# Redesigning a nanobody against a ChsH2 rubredoxin-like zinc ribbon domain-containing protein from Nitrososphaerota

Target sequence: MSFESELKKGRFAVGQCTKCNRVSWPPSESCNNCFGEMVQRPVKEPGTIIECSAIDGKAFAMAEFEGVIRILGSIPEKNLEPGHKVKITRCGFDQTPKFTFALI

Starting nanobody, numbered sequentially along the chain: QVQLQESGGGLVQAGGSLRLSCAASGRIDRIIAMGWYRQAPGKERELVATIFSGGVANYADSVRGRFTIARDNAKNTVYLQMNSLNPEDTAVYYCNAIVPNLERPDFDYYWGQGTQVTVSS

Computed backbone of the complex, before any changes:
């Protein structure tokens, strides 16, 4: 199942190795660490903002999920700081992955 | 409104290294991230690395530990240092730049023309 089709359905699924538990996104066919079988599952929340900025009053952040998955998203909140916790309120795919966050 | 020019691709033997460059011009003041994607024949274009304007980087799992992305703000240029190359790294590498969309809570992606990297065994 492709990550693009899952995102179009509003699902953010990550890959996890069944042998060494390594997590990655986009999911790979086999584990890049041990070549074990990869399964897909929903990402574990919350994420943590690791960088944020605003341009022309629009805020955005790079958030890290599960210590390894970093994604870029828009966020309606304006007083962002690294370390803030977020959840994904919307995801999609239109030529590129699309993510929207909210502060928790 | 953003133009991207890649360079540094070529042919290299497995285990070797290459350094890709991407210079940005035009409306560069709104770029929030730059990065590299790659596309092998018969495959979808995939993320390789992204660097956020503040310097935080993200890497595809398959290249972590082997590739390093860096940004030279004075030259509006990003670099991809690729070490320990293997034949599966063979692809056209595309630079991209990400700019917030002013009309929607969304981003616009700008792409370069691509540079070929071929890793022979």

All structures and binding effects here were computed rather than measured, and they could be wrong.

## Leu102Ile

Here's what Leu102Ile did to predicted affinity: it left it about the same. In the binder's CDR3 loop, Leu102 had rested against target Asp56 and made a backbone hydrogen bond to target Lys58. Isoleucine only grazed Lys58, suggesting that those contacts contributed little. Leucine stayed.

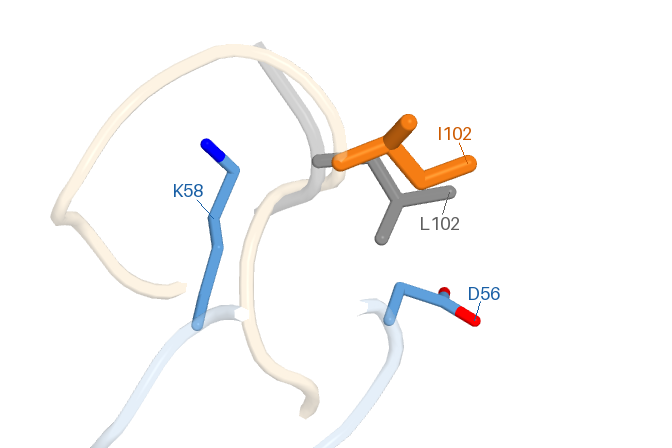
Leu102Ile beside target Asp56 and Lys58, with the old side chain in gray, the new one in orange and target residues in blue. These views use one predicted model apiece and draw its polar contacts as dashes; some don't hold up in repeat predictions, and the text doesn't count them.

## Ile32Thr + Gly54Ala

Due to Ile32Thr + Gly54Ala, the modelled interaction was undermined. Ile32, in CDR1, had lain against a hydrophobic patch formed by target Ile55, Phe60 and Leu72, whereas the smaller, more polar threonine reached only Phe60. In CDR2, Ala54 kept glycine's backbone hydrogen bond to target Glu51 and added packing there. Poorer coverage of the patch is a plausible cause, but neither substitution was tested alone. Both were dropped.

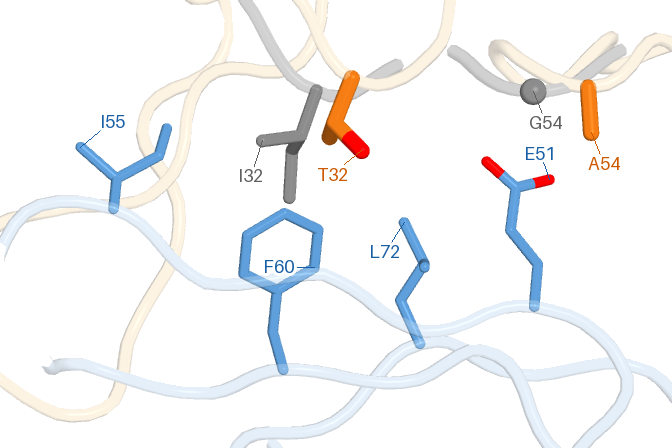
Ile32Thr + Gly54Ala with target Glu51, Ile55, Phe60 and Leu72.

## Ala57Thr

Under Ala57Thr, predicted affinity moved upward. This CDR2 position made a backbone hydrogen bond to target Arg70 both before and after, and the only other change was that binder Phe107 lost touch with target Ser74. The contacts don't explain the gain, though threonine's preference for an extended backbone may have helped. This candidate became the best design so far.

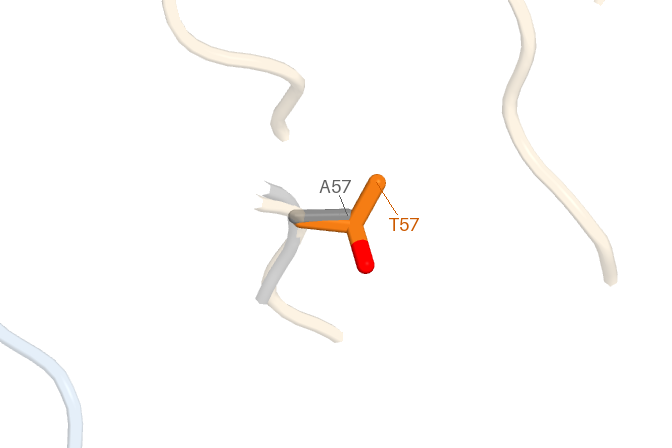
Ala57Thr, with no target residue close enough to be drawn.

## Gly54Lys + Tyr109Asp

With Gly54Lys + Tyr109Asp, predicted affinity was essentially unchanged. Lys54 kept the backbone bond to target Glu51, packed against it and added a hydrogen bond to the backbone of target Cys52. In CDR3, Tyr109 had leaned on target Thr96. Aspartate touched both Gln95 and Thr96, hydrogen-bonded to the latter and formed a salt bridge with target Lys98.

Meanwhile, binder Asp106 lost its own salt bridge to Lys98, so gains and losses may have cancelled. The pair was not kept.

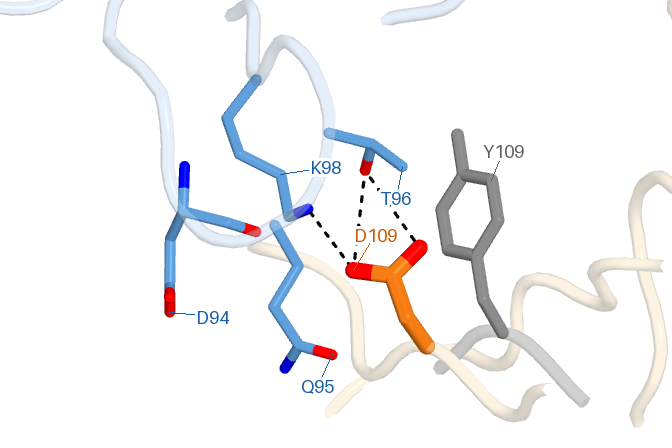
Tyr109Asp with target Asp94, Gln95, Thr96 and Lys98.

## Gly54Asp

Due to Gly54Asp, the predicted interaction was severely undermined. Glycine had bonded to target Glu51 through its backbone, but with aspartate the binder could not be placed reliably, leaving no contacts to compare. Repulsion between neighboring negative charges is a reasonable inference, especially as lysine had been accommodated here. The candidate was discarded.

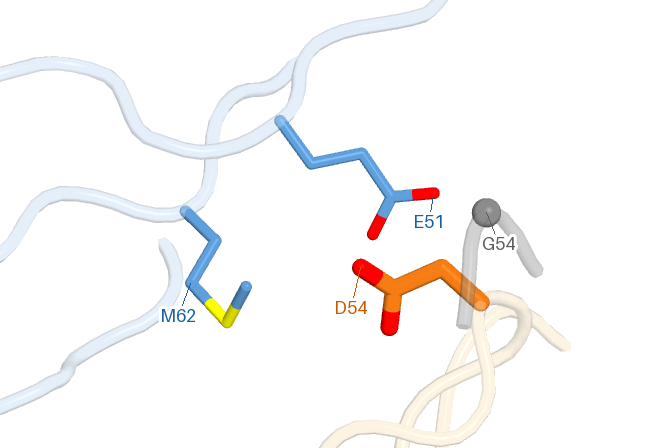
Gly54Asp with target Glu51 and Met62.

## Phe52Leu

Under Phe52Leu, the computed affinity rose. Phe52, in CDR2, had packed against target Met62 and Leu72. Leucine kept Met62 and traded Leu72 for Glu51, while binder Asn58 also came into contact with Met62. A smaller hydrophobic side chain may have let the loop settle better, even though binder Ser53 lost its hydrogen bonding to Glu51. Leu52 joined Thr57 in the best design so far.

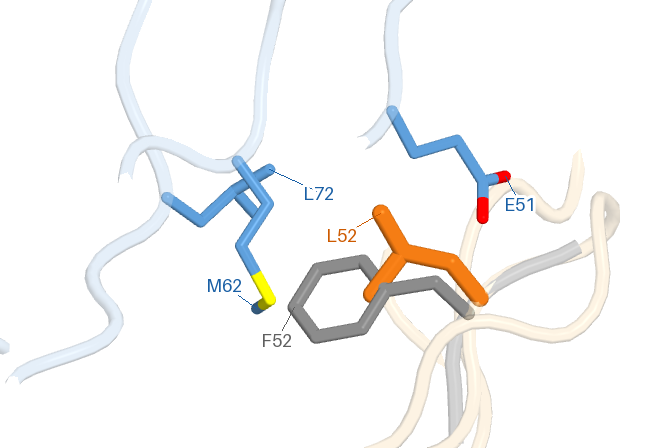
Phe52Leu with target Glu51, Met62 and Leu72.

## Phe107Trp

Here's what Phe107Trp did to the binder: it sharply lowered predicted affinity. Phe107, in CDR3, had sat on target Phe60, Leu72 and Gly73. Tryptophan kept these, reached target Ser74 and Lys98, and made a backbone hydrogen bond to Lys98. However, binder Ile32 came away from Leu72. The larger ring may have disturbed the fit across the hydrophobic patch, so phenylalanine stayed.

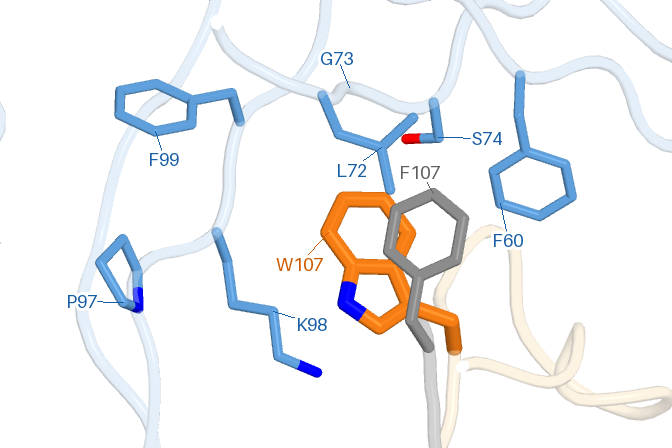
Tryptophan replacing Phe107 near target Phe60, Leu72, Gly73, Ser74 and Lys98.

## Glu103Thr + Tyr109Arg

Due to Glu103Thr + Tyr109Arg, modelled binding became much weaker. Position 103, in CDR3, only brushed target Lys58 with either residue. Arg109 kept tyrosine's packing on target Thr96 and added a hydrogen bond, but binder Ile32 again lost target Leu72. Removing a negative charge and adding a positive one near target Lys58 and Lys98 could be unfavorable, though the effects cannot be separated. Neither substitution was kept.

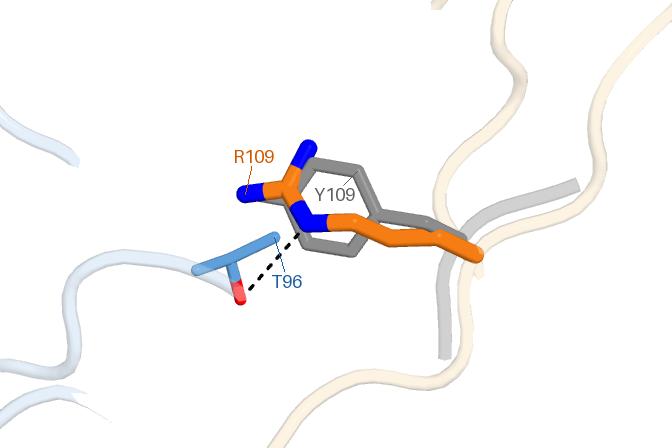
Tyr109Arg with target Thr96.

## Tyr109Asn

Under Tyr109Asn, predicted affinity moved downward. Asparagine replaced the ring's packing on target Thr96 with a hydrogen bond. Binder Tyr37, Phe107 and Trp111 picked up contacts along the target's stretch from Gln95 to Lys98, while binder Ile32 parted from target Leu72. The new contacts apparently did not make up for the lost packing, and tyrosine remained.

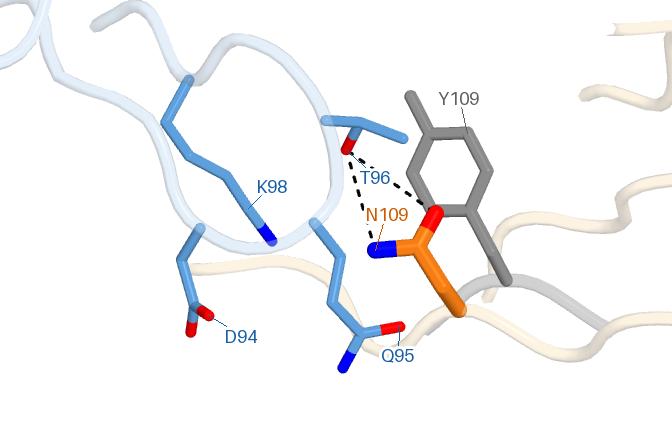
Tyr109Asn with target Asp94, Gln95, Thr96 and Lys98.

## Asn58Asp

Asn58Asp lowered the binder's predicted affinity. Asn58, in CDR2, had packed against target Met62 and Arg70 and hydrogen-bonded to the Arg70 backbone. Aspartate, which lacks asparagine's hydrogen-donating amide, kept only the packing on Arg70. It formed no salt bridge with that arginine, so its charge may have been a cost without a return. It was not adopted.

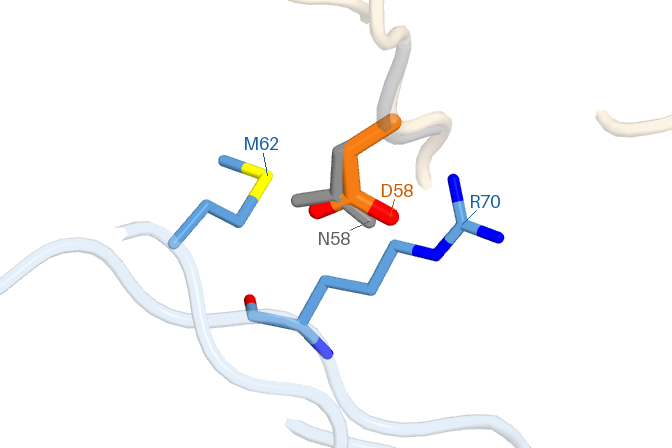
Asn58Asp with target Met62 and Arg70.

## Arg104Leu

With Arg104Leu, the modelled interaction was essentially undisturbed. Both arginine and leucine at this CDR3 position made only glancing contact with target Lys58, which probably explains why such different side chains scarcely mattered. The best design so far kept its arginine.

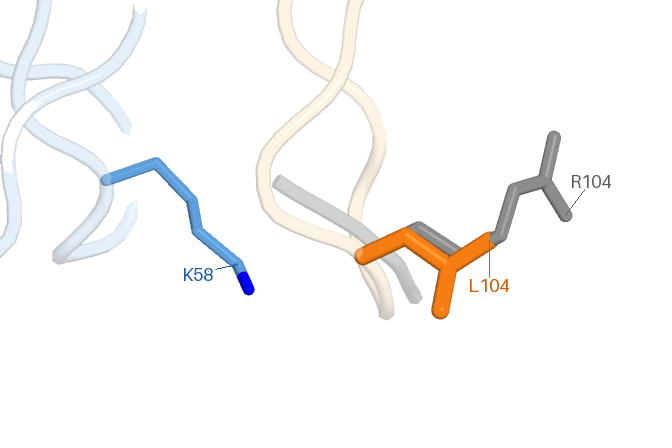
Arg104Leu with target Lys58.

## Val56His

Under Val56His, computed affinity fell. Val56, in CDR2, had packed on target Ile50 and Glu51, with a backbone hydrogen bond to Glu51. Histidine kept all of this and added hydrogen bonds to Glu51 and the Ile50 backbone, but binder Asn58 lost contact with target Met62. The ring may have been too bulky for the loop to sit closely. The candidate was set aside.

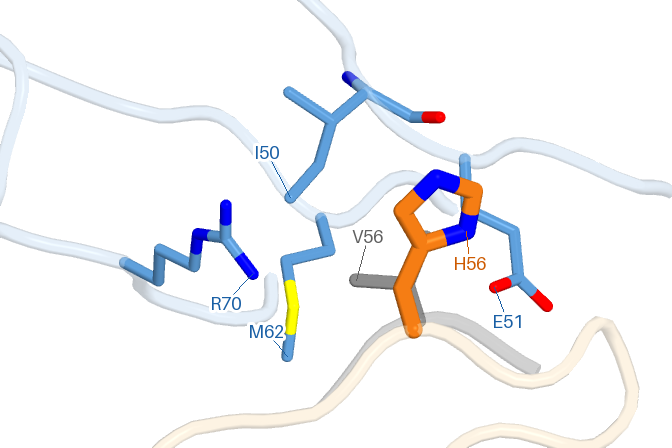
Val56His with target Ile50, Glu51, Met62 and Arg70.

## Ser53Pro + Gly54Lys

Here's what Ser53Pro + Gly54Lys did: it kept predicted affinity about level. Position 53, in CDR2, hardly touched target Glu51 as either serine or proline. Lys54 again added packing on Glu51 and a hydrogen bond to the backbone of target Cys52. Either those contacts were worth little or proline offset them, and the pair was not carried forward.

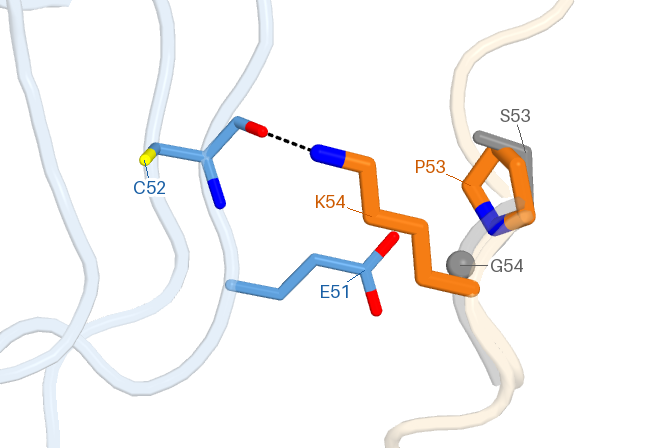
Ser53Pro + Gly54Lys with target Glu51 and Cys52.

## Gly54Lys + Val56Ala

Due to Gly54Lys + Val56Ala, the predicted interaction was reinforced. Lys54 made the same contacts with target Glu51 and Cys52 as before. Ala56 gave up valine's contact with target Ile50 but kept its packing and backbone bond at Glu51, and binder Ser53 regained a backbone bond to that residue.

A smaller side chain at 56 may have let CDR2 lie closer to the target strand. Neither substitution was tested alone, so the credit belongs to the pair. Both entered the best design so far.

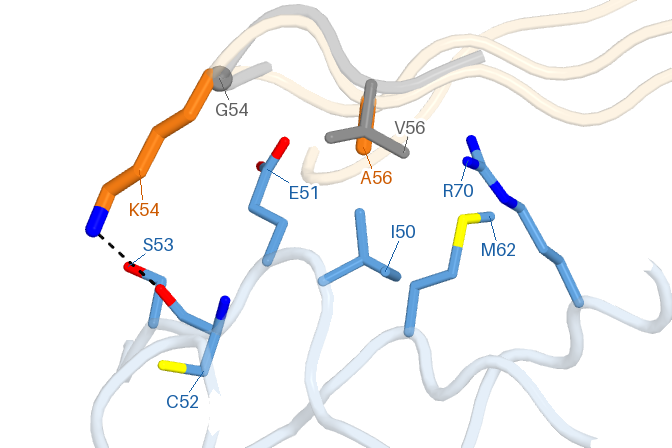
Gly54Lys + Val56Ala with target Ile50, Glu51, Cys52, Ser53, Met62 and Arg70.

## Pro105Gly

Under Pro105Gly, predicted affinity held roughly steady. Glycine preserved the backbone hydrogen bond that this CDR3 proline had made to target Ser74. The contact did not appear to need proline's rigid ring, but glycine offered no advantage and was not kept.

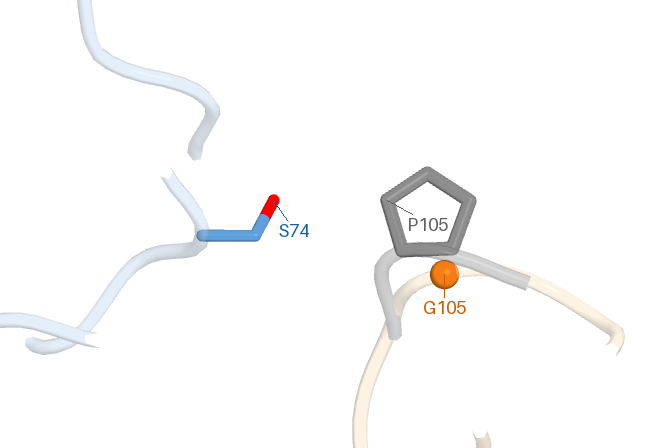
Pro105Gly with target Ser74.

## Asn58Val + Leu102Glu

Asn58Val + Leu102Glu left computed affinity about where it was. Val58 still packed on target Met62 and Arg70 but lost the hydrogen bond to the Arg70 backbone, while binder Ala56 gained contact with target Ile50. Glu102 exchanged leucine's packing on target Asp56 for a backbone bond to target Lys58. Asparagine's hydrogen bond may therefore be dispensable, although compensation within the pair is possible. Neither was adopted.

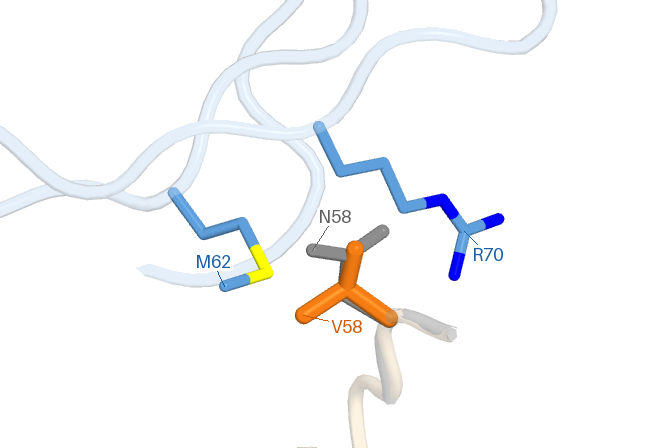
Asn58Val with target Met62 and Arg70.

## Asn58Glu

Due to Asn58Glu, the modelled interaction was weakened. Like valine, glutamate retained the packing on target Met62 and Arg70 and lost the bond to the Arg70 backbone. Since both acidic residues had fared worse and the valine candidate had held level, negative charge seemed the likelier problem. Asparagine stayed.

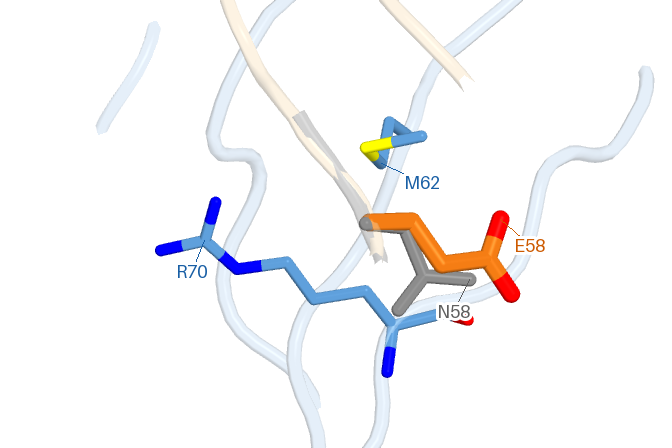
Asn58Glu with target Met62 and Arg70.

## Leu102Asn

Under Leu102Asn, predicted affinity showed no clear movement. Asparagine gave up leucine's contact with target Asp56 and made a backbone hydrogen bond to target Lys58. Together with the isoleucine and glutamate candidates, this suggested a position largely indifferent to its side chain. Leucine was retained.

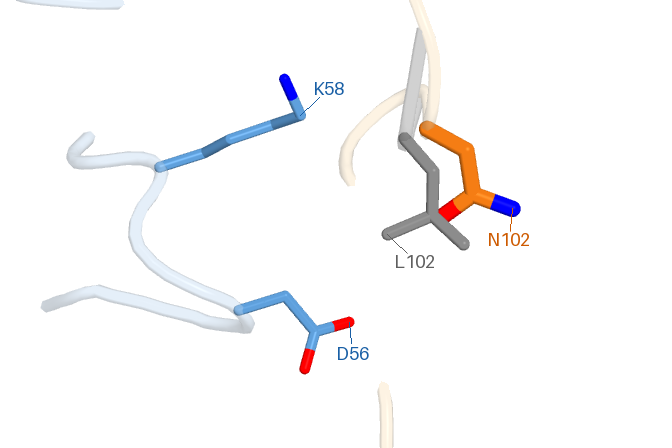
Leu102Asn with target Asp56 and Lys58.

## Ala56Leu

Here's what Ala56Leu did to predicted affinity: it lowered it steeply. Leucine kept alanine's contacts with target Glu51 and also reached target Ile50 and Met62. But binder Ser53 and Gly55 lost their backbone bonds to Glu51, and binder Ile32 lost target Leu72. As with histidine, extra bulk probably pushed the loop out of place. Alanine stayed.

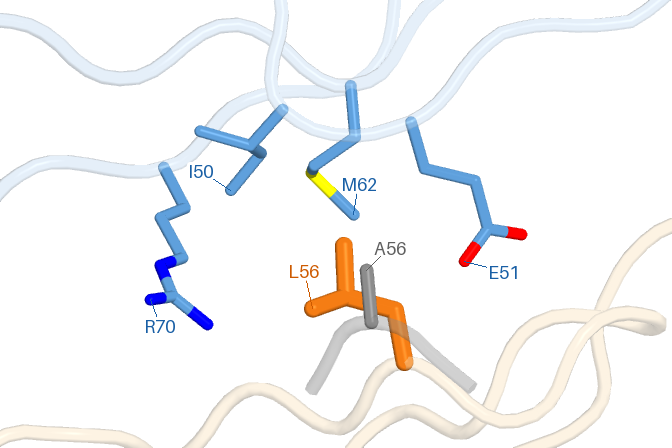
Ala56Leu with target Ile50, Glu51, Met62 and Arg70.

## The final design

The best design overall carried Phe52Leu + Gly54Lys + Val56Ala + Ala57Thr, all in CDR2. It was predicted to bind far better than the starting nanobody, with a confidently modelled interface.

Final sequence: QVQLQESGGGLVQAGGSLRLSCAASGRIDRIIAMGWYRQAPGKERELVATILSKGATNYADSVRGRFTIARDNAKNTVYLQMNSLNPEDTAVYYCNAIVPNLERPDFDYYWGQGTQVTVSS

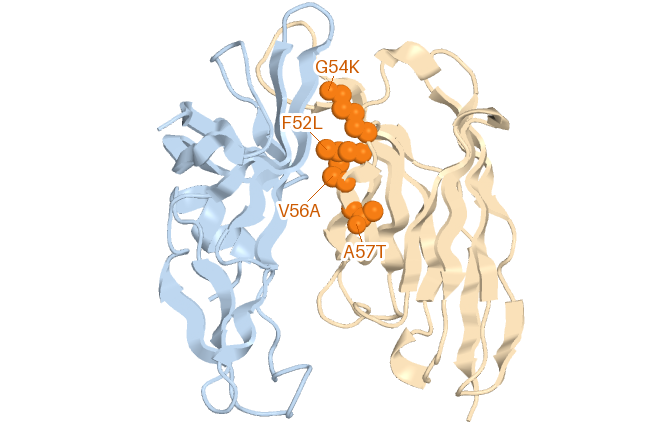
The final complex, with the target in pale blue, the binder in pale orange and the side chains that differ from the start as orange spheres.

## What this target wants from a binder

The predictions favor a CDR2 that lies close to the target's strands, with binder residues 53 to 56 making backbone hydrogen bonds to target Glu51. They favor leucine over phenylalanine at 52, lysine at 54 paired with a small alanine at 56, and threonine at 57. Position 58 appears to suit a neutral side chain against target Met62 and Arg70.

They also favor covering the target's Ile55, Phe60 and Leu72 with the hydrophobic side chains of binder Ile32, Ile98, Pro100 and Phe107, and keeping Tyr109 on target Thr96. Every candidate that lost the contact between Ile32 and Leu72 was predicted to bind worse. Salt bridges from binder Arg30, Asp61 and Asp106 to target Asp56, Arg22 and Lys98, respectively, completed the modelled interface, though those binder positions were never varied. Binder positions 102, 104 and 105 looked tolerant.

The predictions argue against aspartate at binder position 54, acidic residues at 58, bulky side chains at 56, tryptophan at 107 and asparagine at 109. A larger side chain often gained contacts of its own while costing its neighbors theirs, and the predictions favored preserving the fit of the whole interface.